Designing a nanobody against Schistocerca NATD1

A lone histidine, able both to hydrogen-bond and to offer a flat ring for packing, sat on a strand in the binding site of the target, NATD1 from Schistocerca. Around it lay acidic side chains, a leucine and the start of a helix. Every structure and binding effect described here was computed, and none was measured.

The target sequence, possibly one domain of the protein, was: MLRRSARILARTVKPNASTTAIMQFSTDALEVSHDKSVKEFFITLGKERAVLQYDEDACGVVDLLHTEVPSIFQGKGVGRILAKAAFDYVHNNELKMKLTCDYLQKAIDSFPEYKKIVVN

The starting nanobody was: QVQLQESGGGLVQAGGSLRLSCAASGSTSRIFRYGWYRQAPGKQRELLASILGSSRTTYADSVKDRFTISRDNAKNTVYLQINSLKPEDTAVYYCNSAVSLGSASSEEYWGQGTQVTVSS

Predicted structure:
Amino acid sequence: MLRRSARILARTVKPNASTTAIMQFSTDALEVSHDKSVKEFFITLGKERAVLQYDEDACGVVDLLHTEVPSIFQGKGVGRILAKAAFDYVHNNELKMKLTCDYLQKAIDSFPEYKKIVVN
Amino acid sequence: QVQLQESGGGLVQAGGSLRLSCAASGSTSRIFRYGWYRQAPGKQRELLASILGSSRTTYADSVKDRFTISRDNAKNTVYLQINSLKPEDTAVYYCNSAVSLGSASSEEYWGQGTQVTVSS
Repeated sequence: MLRRSARILARTVKPNASTTAIMQFSTDALEVSHDKSVKEFFITLGKERAVLQYDEDACGVVDLLHTEVPSIFQGKGVGRILAKAAFDYVHNNELKMKLTCDYLQKAIDSFPEYKKIVVN
Repeated sequence: QVQLQESGGGLVQAGGSLRLSCAASGSTSRIFRYGWYRQAPGKQRELLASILGSSRTTYADSVKDRFTISRDNAKNTVYLQINSLKPEDTAVYYCNSAVSLGSASSEEYWGQGTQVTVSS
């Protein structure tokens, strides 16, 4: 039988800033920034940054290259918010898009109205 | 899995030029970024140039006017043209690639490096 008490374990455990940040995290008010000069959509998440990177050719096709969401914010809808912002941009500017990004090939299923602007 | 093999290094006199090649093999269809790095003895590895997608290039200020990154998608090969070489360019040059994952994350792969030695 271990002689360590719950009070000893609690005393040795430092406050978990990551746990606190996760418990306070909400996607409802997340705002996507779009920097056309570096061709990125991004969300600032404290010290972390989620990003969707693209390229654009002379023929008006936007190649959606990669989506990176920090591991501590995975599974919380951040990628979907970036995806929507990128798809809206392509649609609203009457452009077409390629989905080189493996995540976006899955995410497009949640936006079936945008499948018609995807090119091969 | 992606494998990268650099070539084209060697001994060159100051003022000379080399073209480095990096041949990619394996699961190359999801590569969204290539980069060239170098590392001199006792120094940290530094990013020199990157190419995102097919044509979006970025350069470190120290090499911007002398180095050019390019890629040939048909050959799955990326190049670094290095001109006006100086003795301080002596280093091992590494190719790097980033592969997009469906989890909105990435994985990086590195080549073994190719030595560039610039004599005065």

Numbering runs sequentially along each chain and follows no antibody scheme. Each step applied substitutions to the binder's running best.

The first step changed Arg30 to Asn in CDR1. The arginine had packed and formed a salt bridge with target Asp102, and hydrogen-bonded to target Gln105. The substitution was predicted to strengthen binding and was kept. Asn30 still packed on Asp102 but now hydrogen-bonded to the backbone of target Thr100, suggesting that a short amide could more than replace a flexible charge.

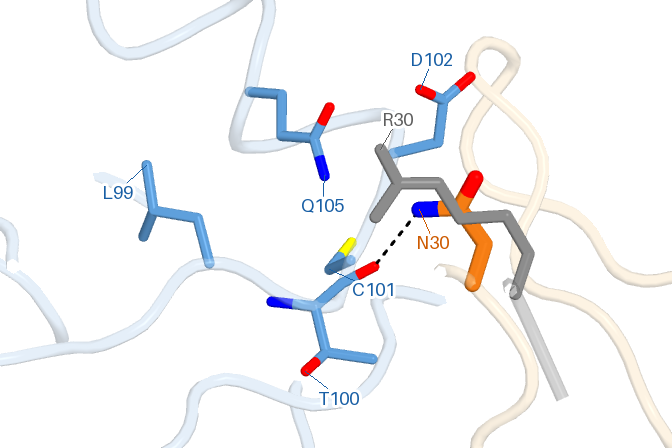
Arg30 to Asn near target Thr100, Asp102 and Gln105, with the old side chain gray, the new one orange and target residues blue. Each close-up shows one of several predicted models, with close polar atoms joined by dashes; the description keeps to bonds found in a majority of the models.

Next came Ala104 to Thr in CDR3. The alanine had packed on target Thr67, Val69 and Tyr103, pairing backbones with Val69. The computed verdict was strongly affinity-reducing, and the change was dropped. No reliable pose emerged, so contacts could not explain the result.

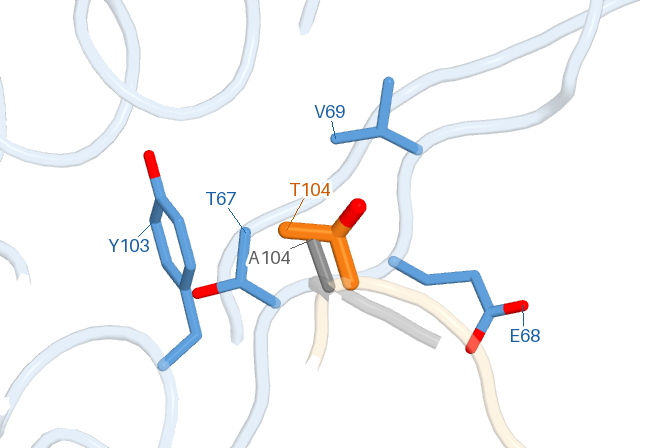
Ala104 to Thr beside target Thr67, Val69 and Tyr103.

Gly102 to Pro and Ser105 to Thr followed in CDR3. The glycine's backbone had hydrogen-bonded to target Asp102, while the serine grazed target His66, Thr67 and Glu68. This variant was modelled as tighter than the running best and replaced it. Pro102 packed on Asp102, Thr105 remained peripheral, and binder Ser100 gained packing on target Cys101. Proline may have stiffened the loop, though neither substitution was tested alone.

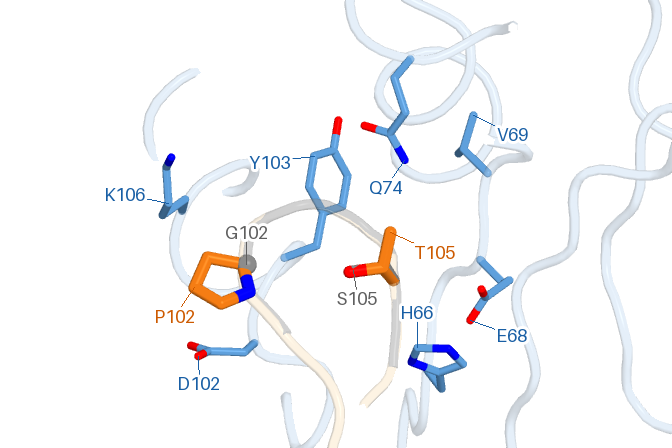
Gly102 to Pro and Ser105 to Thr near target His66, Glu68 and Asp102.

The next step changed Ser100 to Phe in CDR3. The serine had packed on target His66 and Cys101 and hydrogen-bonded to His66 and the backbone of target Asp102. Given this substitution, greatly diminished binding was expected, and serine stayed. The complex could not be placed with confidence; the ring lacked a hydroxyl and was probably too large.

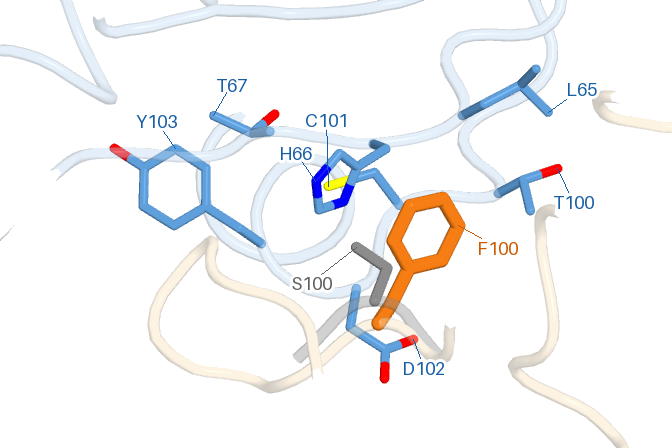
Ser100 to Phe among target His66, Cys101 and Asp102.

Phe32 to Leu in CDR1 was paired with Leu101 to Ile in CDR3. The phenylalanine had packed on target Leu65 and His66, whereas the leucine only brushed target Asp102 and Tyr103. Binding-wise, the variant was predicted to be severely impaired and was discarded. It had no dependable pose. Losing the aromatic ring was a plausible cause, but isoleucine could have contributed.

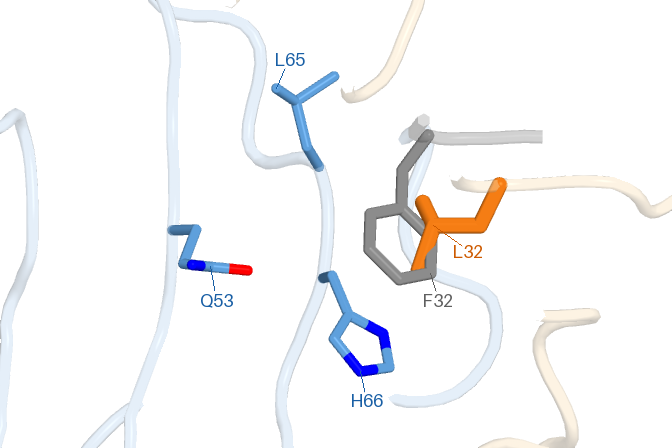
Phe32 to Leu beside target Leu65 and His66.

Ser106 to Leu altered a CDR3 residue that had hydrogen-bonded to target Glu68 through both backbone and side chain. It was predicted to leave binding about as it was, and was not adopted. Leu106 merely grazed target His66 and Glu68, so those bonds were apparently dispensable, perhaps because water competed for them.

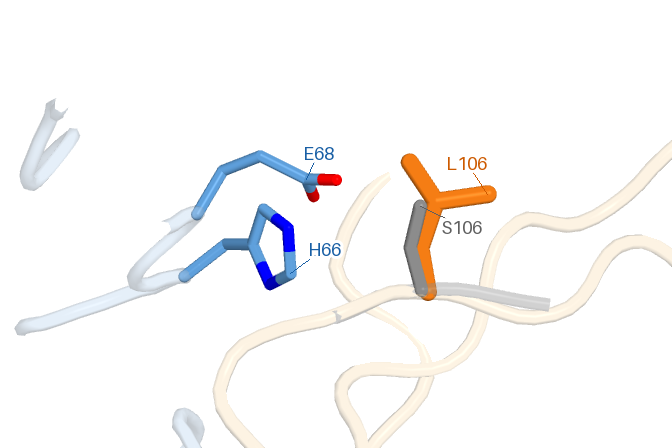
Ser106 to Leu near target His66 and Glu68.

Ser29 to His in CDR1 came with Leu101 to Tyr. The serine had lightly touched target Thr100, and the leucine target Asp102 and Tyr103. The pair was computed to be affinity-reducing and was set aside. Both new rings made only glancing contact, while binder Asn30 lost its hold on target Thr100 and Asp102, and binder Ser100 its packing on target Cys101. The added bulk may have displaced these neighbours.

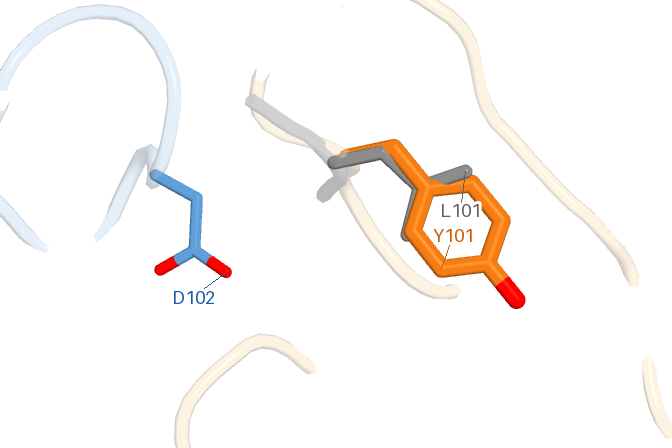
Leu101 to Tyr near target Asp102.

Pro102 to Val then replaced the ring that packed on target Asp102. The variant was modelled as on par with the running best, which stood. Valine packed on target Asp102 and Lys106. Binder Asn30 and Ser55 gained hydrogen bonds to target Asp102 and Asp55 respectively, while binder Asn30 and Ser100 lost theirs to the target backbone. The exchanges seemingly balanced.

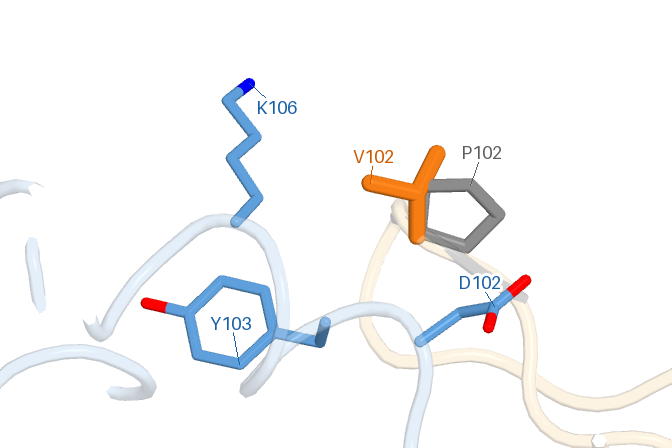
Pro102 to Val beside target Asp102, Tyr103 and Lys106.

Another step combined Phe32 to Leu with Leu52 to Tyr in CDR2. Both original residues had packed on target Leu65, the phenylalanine also on target His66 and the leucine on target Gln53. Much diminished binding was expected, and neither change was kept. No trustworthy pose was found. Moving the aromatic ring between these positions may have spoiled their joint fit around Leu65.

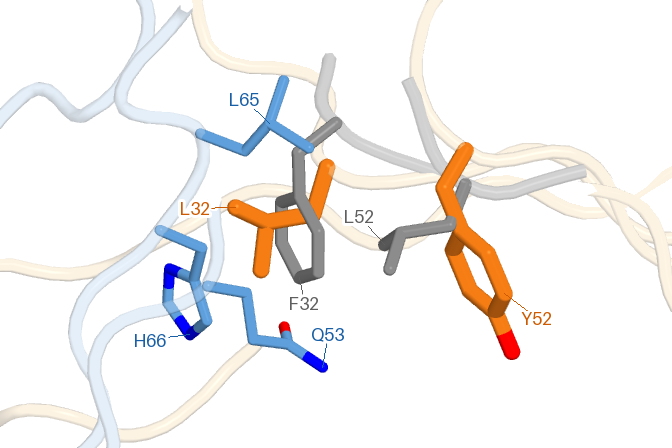
Leu52 to Tyr and Phe32 to Leu, laid onto the earlier design's pose, near target Gln53, Leu65 and His66.

Ser100 to Gly removed the side chain lying between target His66, Cys101 and Asp102. The variant's predicted binding was badly impaired, so serine remained. Glycine scarcely reached His66 and Asp102, and the hydrogen bonds were gone. Being small was evidently insufficient, which pointed to the hydroxyl, although extra loop flexibility could also have mattered.

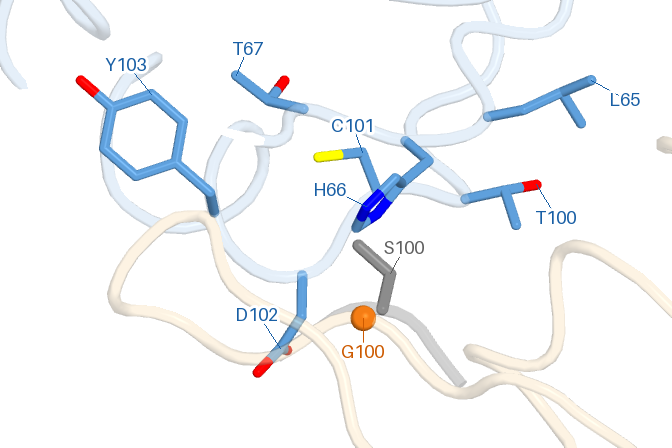
Ser100 to Gly among target His66, Cys101 and Asp102.

Pro102 to Gly and Ala104 to Gly were tried together. The proline had packed on target Asp102; the alanine had packed on target Thr67, Val69 and Tyr103, with backbone bonds to Val69 and target Gln74. The pair was predicted to weaken binding greatly and was dropped. The glycines made backbone bonds to Asp102 and Val69 but no packing, and binder Ser106 released target Glu68. New bonds from CDR2 to target Asp55 apparently could not offset a looser, less filled CDR3 interface.

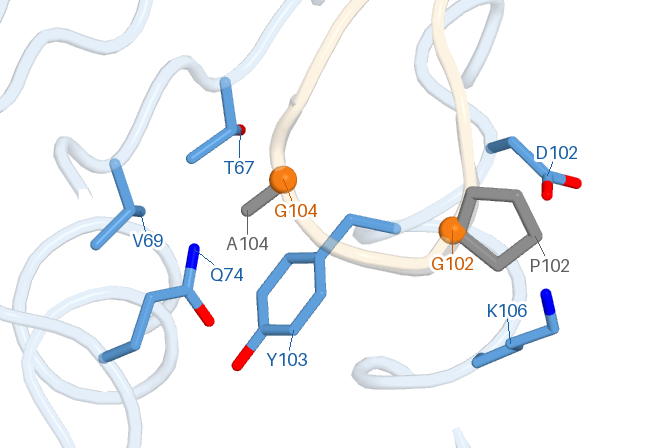
Pro102 to Gly and Ala104 to Gly near target Val69, Asp102 and Tyr103.

Phe32 to Thr was combined with Pro102 to Tyr, changing residues that had packed on target Leu65 and His66, and on target Asp102, respectively. The computed effect was sharply affinity-reducing, and both were discarded. The pose was uncertain. Threonine probably covered less than phenylalanine had, though the tyrosine's share was unknown.

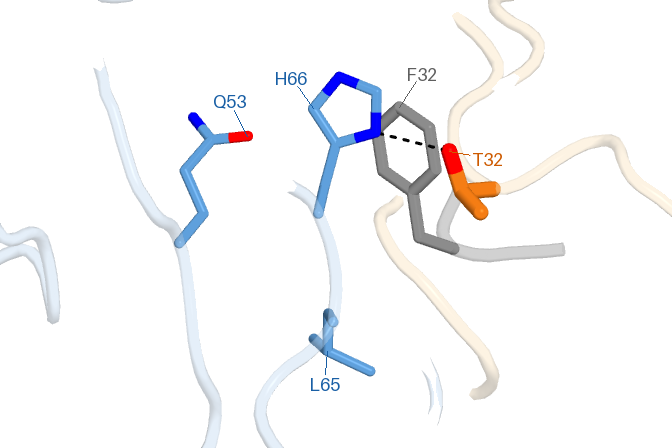
Phe32 to Thr beside target Gln53, Leu65 and His66.

Asn30 to Gln accompanied Ser100 to Trp. The asparagine had contacted target Thr100 and Asp102, and the serine target His66, Cys101 and Asp102. This binder was modelled as far looser than the running best and was abandoned. It yielded no credible complex. Tryptophan likely overfilled the serine's space, obscuring any effect of glutamine.

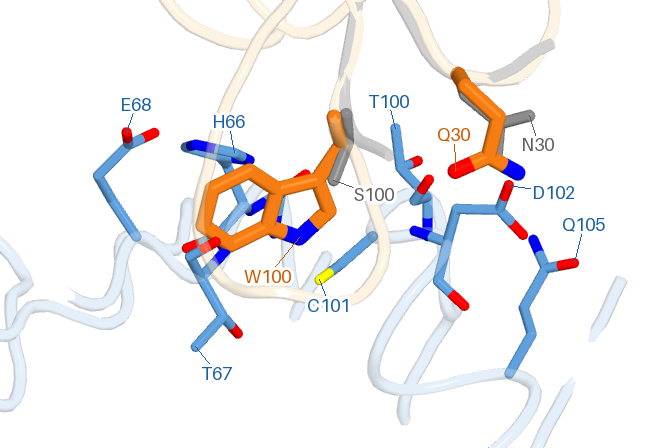
Ser100 to Trp and Asn30 to Gln, laid onto the earlier design's pose, near target His66, Thr100 and Asp102.

Ser54 to Tyr in CDR2 was paired with Ala104 to Thr. The serine had only skimmed target Asp55, while the alanine sat against target Thr67, Val69 and Tyr103. Given both, improved binding was expected, and the variant became the running best. Binder Tyr54 packed on target Asp55, Asp57 and Asp63, hydrogen-bonding to Asp63 and, through its backbone, to Asp55. Binder Ser55 also bonded to Asp55. Thr104 retained alanine's packing and Val69 pairing, but the bond to target Gln74 was lost, as were those from binder Ser106 to target Glu68.

Tyrosine plausibly suited the acidic patch by supplying surface and a hydrogen-bond donor. Threonine alone had fared very poorly earlier, but the background had since changed, so the credit could not be divided.

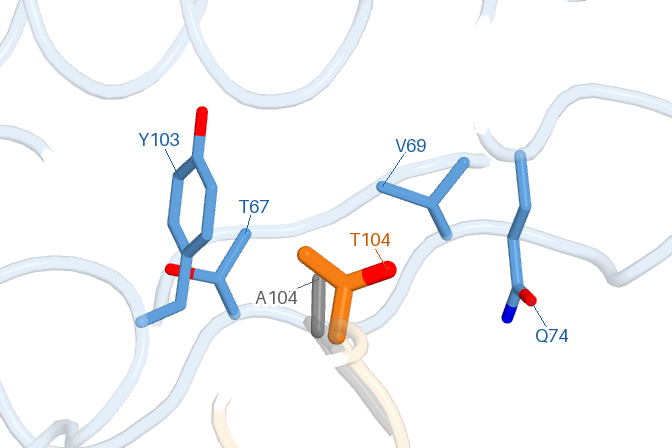
Ala104 to Thr beside target Thr67, Val69, Gln74 and Tyr103.

Ser100 to Leu revisited the residue bonded to target His66 and the backbone of target Asp102. Binding-wise, the prediction was heavily impaired, and serine stayed. No convincing pose formed, consistent with a tight polar space that a hydrocarbon could not satisfy.

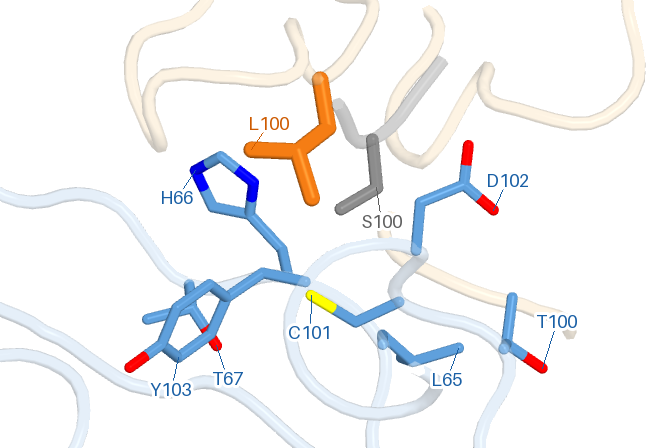
Ser100 to Leu among target His66, Cys101 and Asp102.

Ile31 to Trp enlarged a CDR1 residue that had hardly touched target Thr100. It was predicted to weaken binding and was not kept. Tryptophan remained just as marginal, and binder Thr104 gained a hydrogen bond to target Gln74. These contacts did not explain the decline.

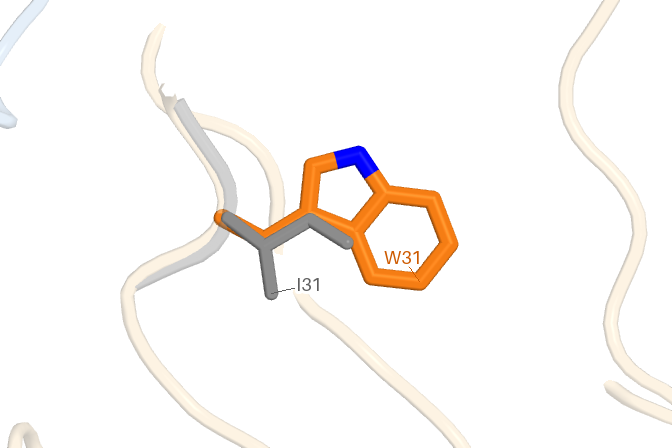
Ile31 to Trp, with no target residue close enough to be drawn.

Ile31 to Val was then joined with Ser100 to Trp, the isoleucine having grazed target Thr100 and the serine having engaged target His66, Cys101 and Asp102. The computed verdict was strongly affinity-reducing, and the running best stood. No reliable pose resulted, most plausibly because the serine was replaced.

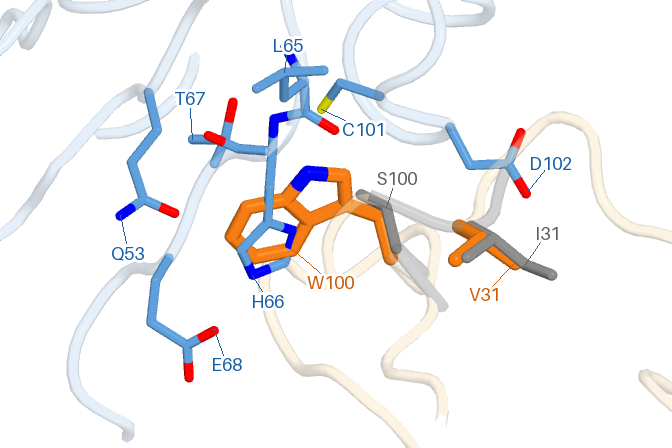
Ser100 to Trp and Ile31 to Val, laid onto the earlier design's pose, near target His66, Cys101 and Asp102.

The overall best design carried Asn30, Tyr54, Pro102, Thr104 and Thr105. It had a confidently modelled interface and was predicted to bind far better than the start.

Its sequence was: QVQLQESGGGLVQAGGSLRLSCAASGSTSNIFRYGWYRQAPGKQRELLASILGYSRTTYADSVKDRFTISRDNAKNTVYLQINSLKPEDTAVYYCNSAVSLPSTTSEEYWGQGTQVTVSS

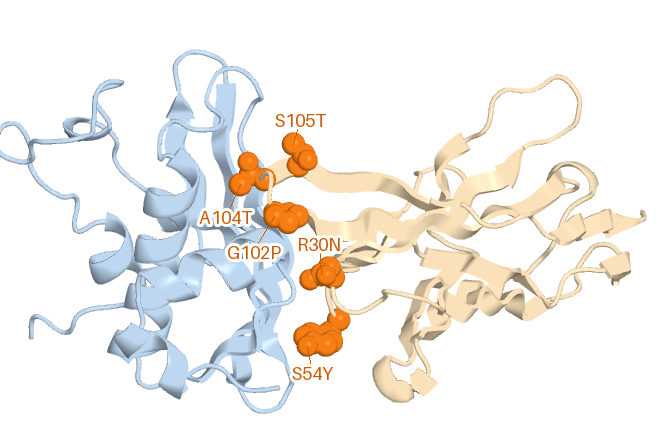
The final complex, with the target pale blue, the binder pale orange and side chains differing from the start as orange spheres.

The predictions favored a small hydroxyl at binder position 100, bridging target His66 and the backbone of target Asp102; every replacement of that serine fared much worse. They also favored keeping binder Phe32 and Leu52 over target Leu65, although these were only changed alongside other residues. Near target Asp102, they preferred asparagine to arginine at binder position 30 and accepted compact proline or valine at binder position 102.

Binder position 104 appeared to need a small side chain against target Thr67, Val69 and Tyr103, with threonine suitable only in context. In the favored CDR2, Tyr54 and Ser55 met the target's aspartates, while the untested Arg56 bonded to the backbone of target Val38, Lys39 and Tyr54. Binder position 106 tolerated leucine. The predictions argued against replacing Ser100, losing the Phe32 ring, placing glycines at both 102 and 104, and adding large rings at marginal binder positions such as 29, 31 and 101.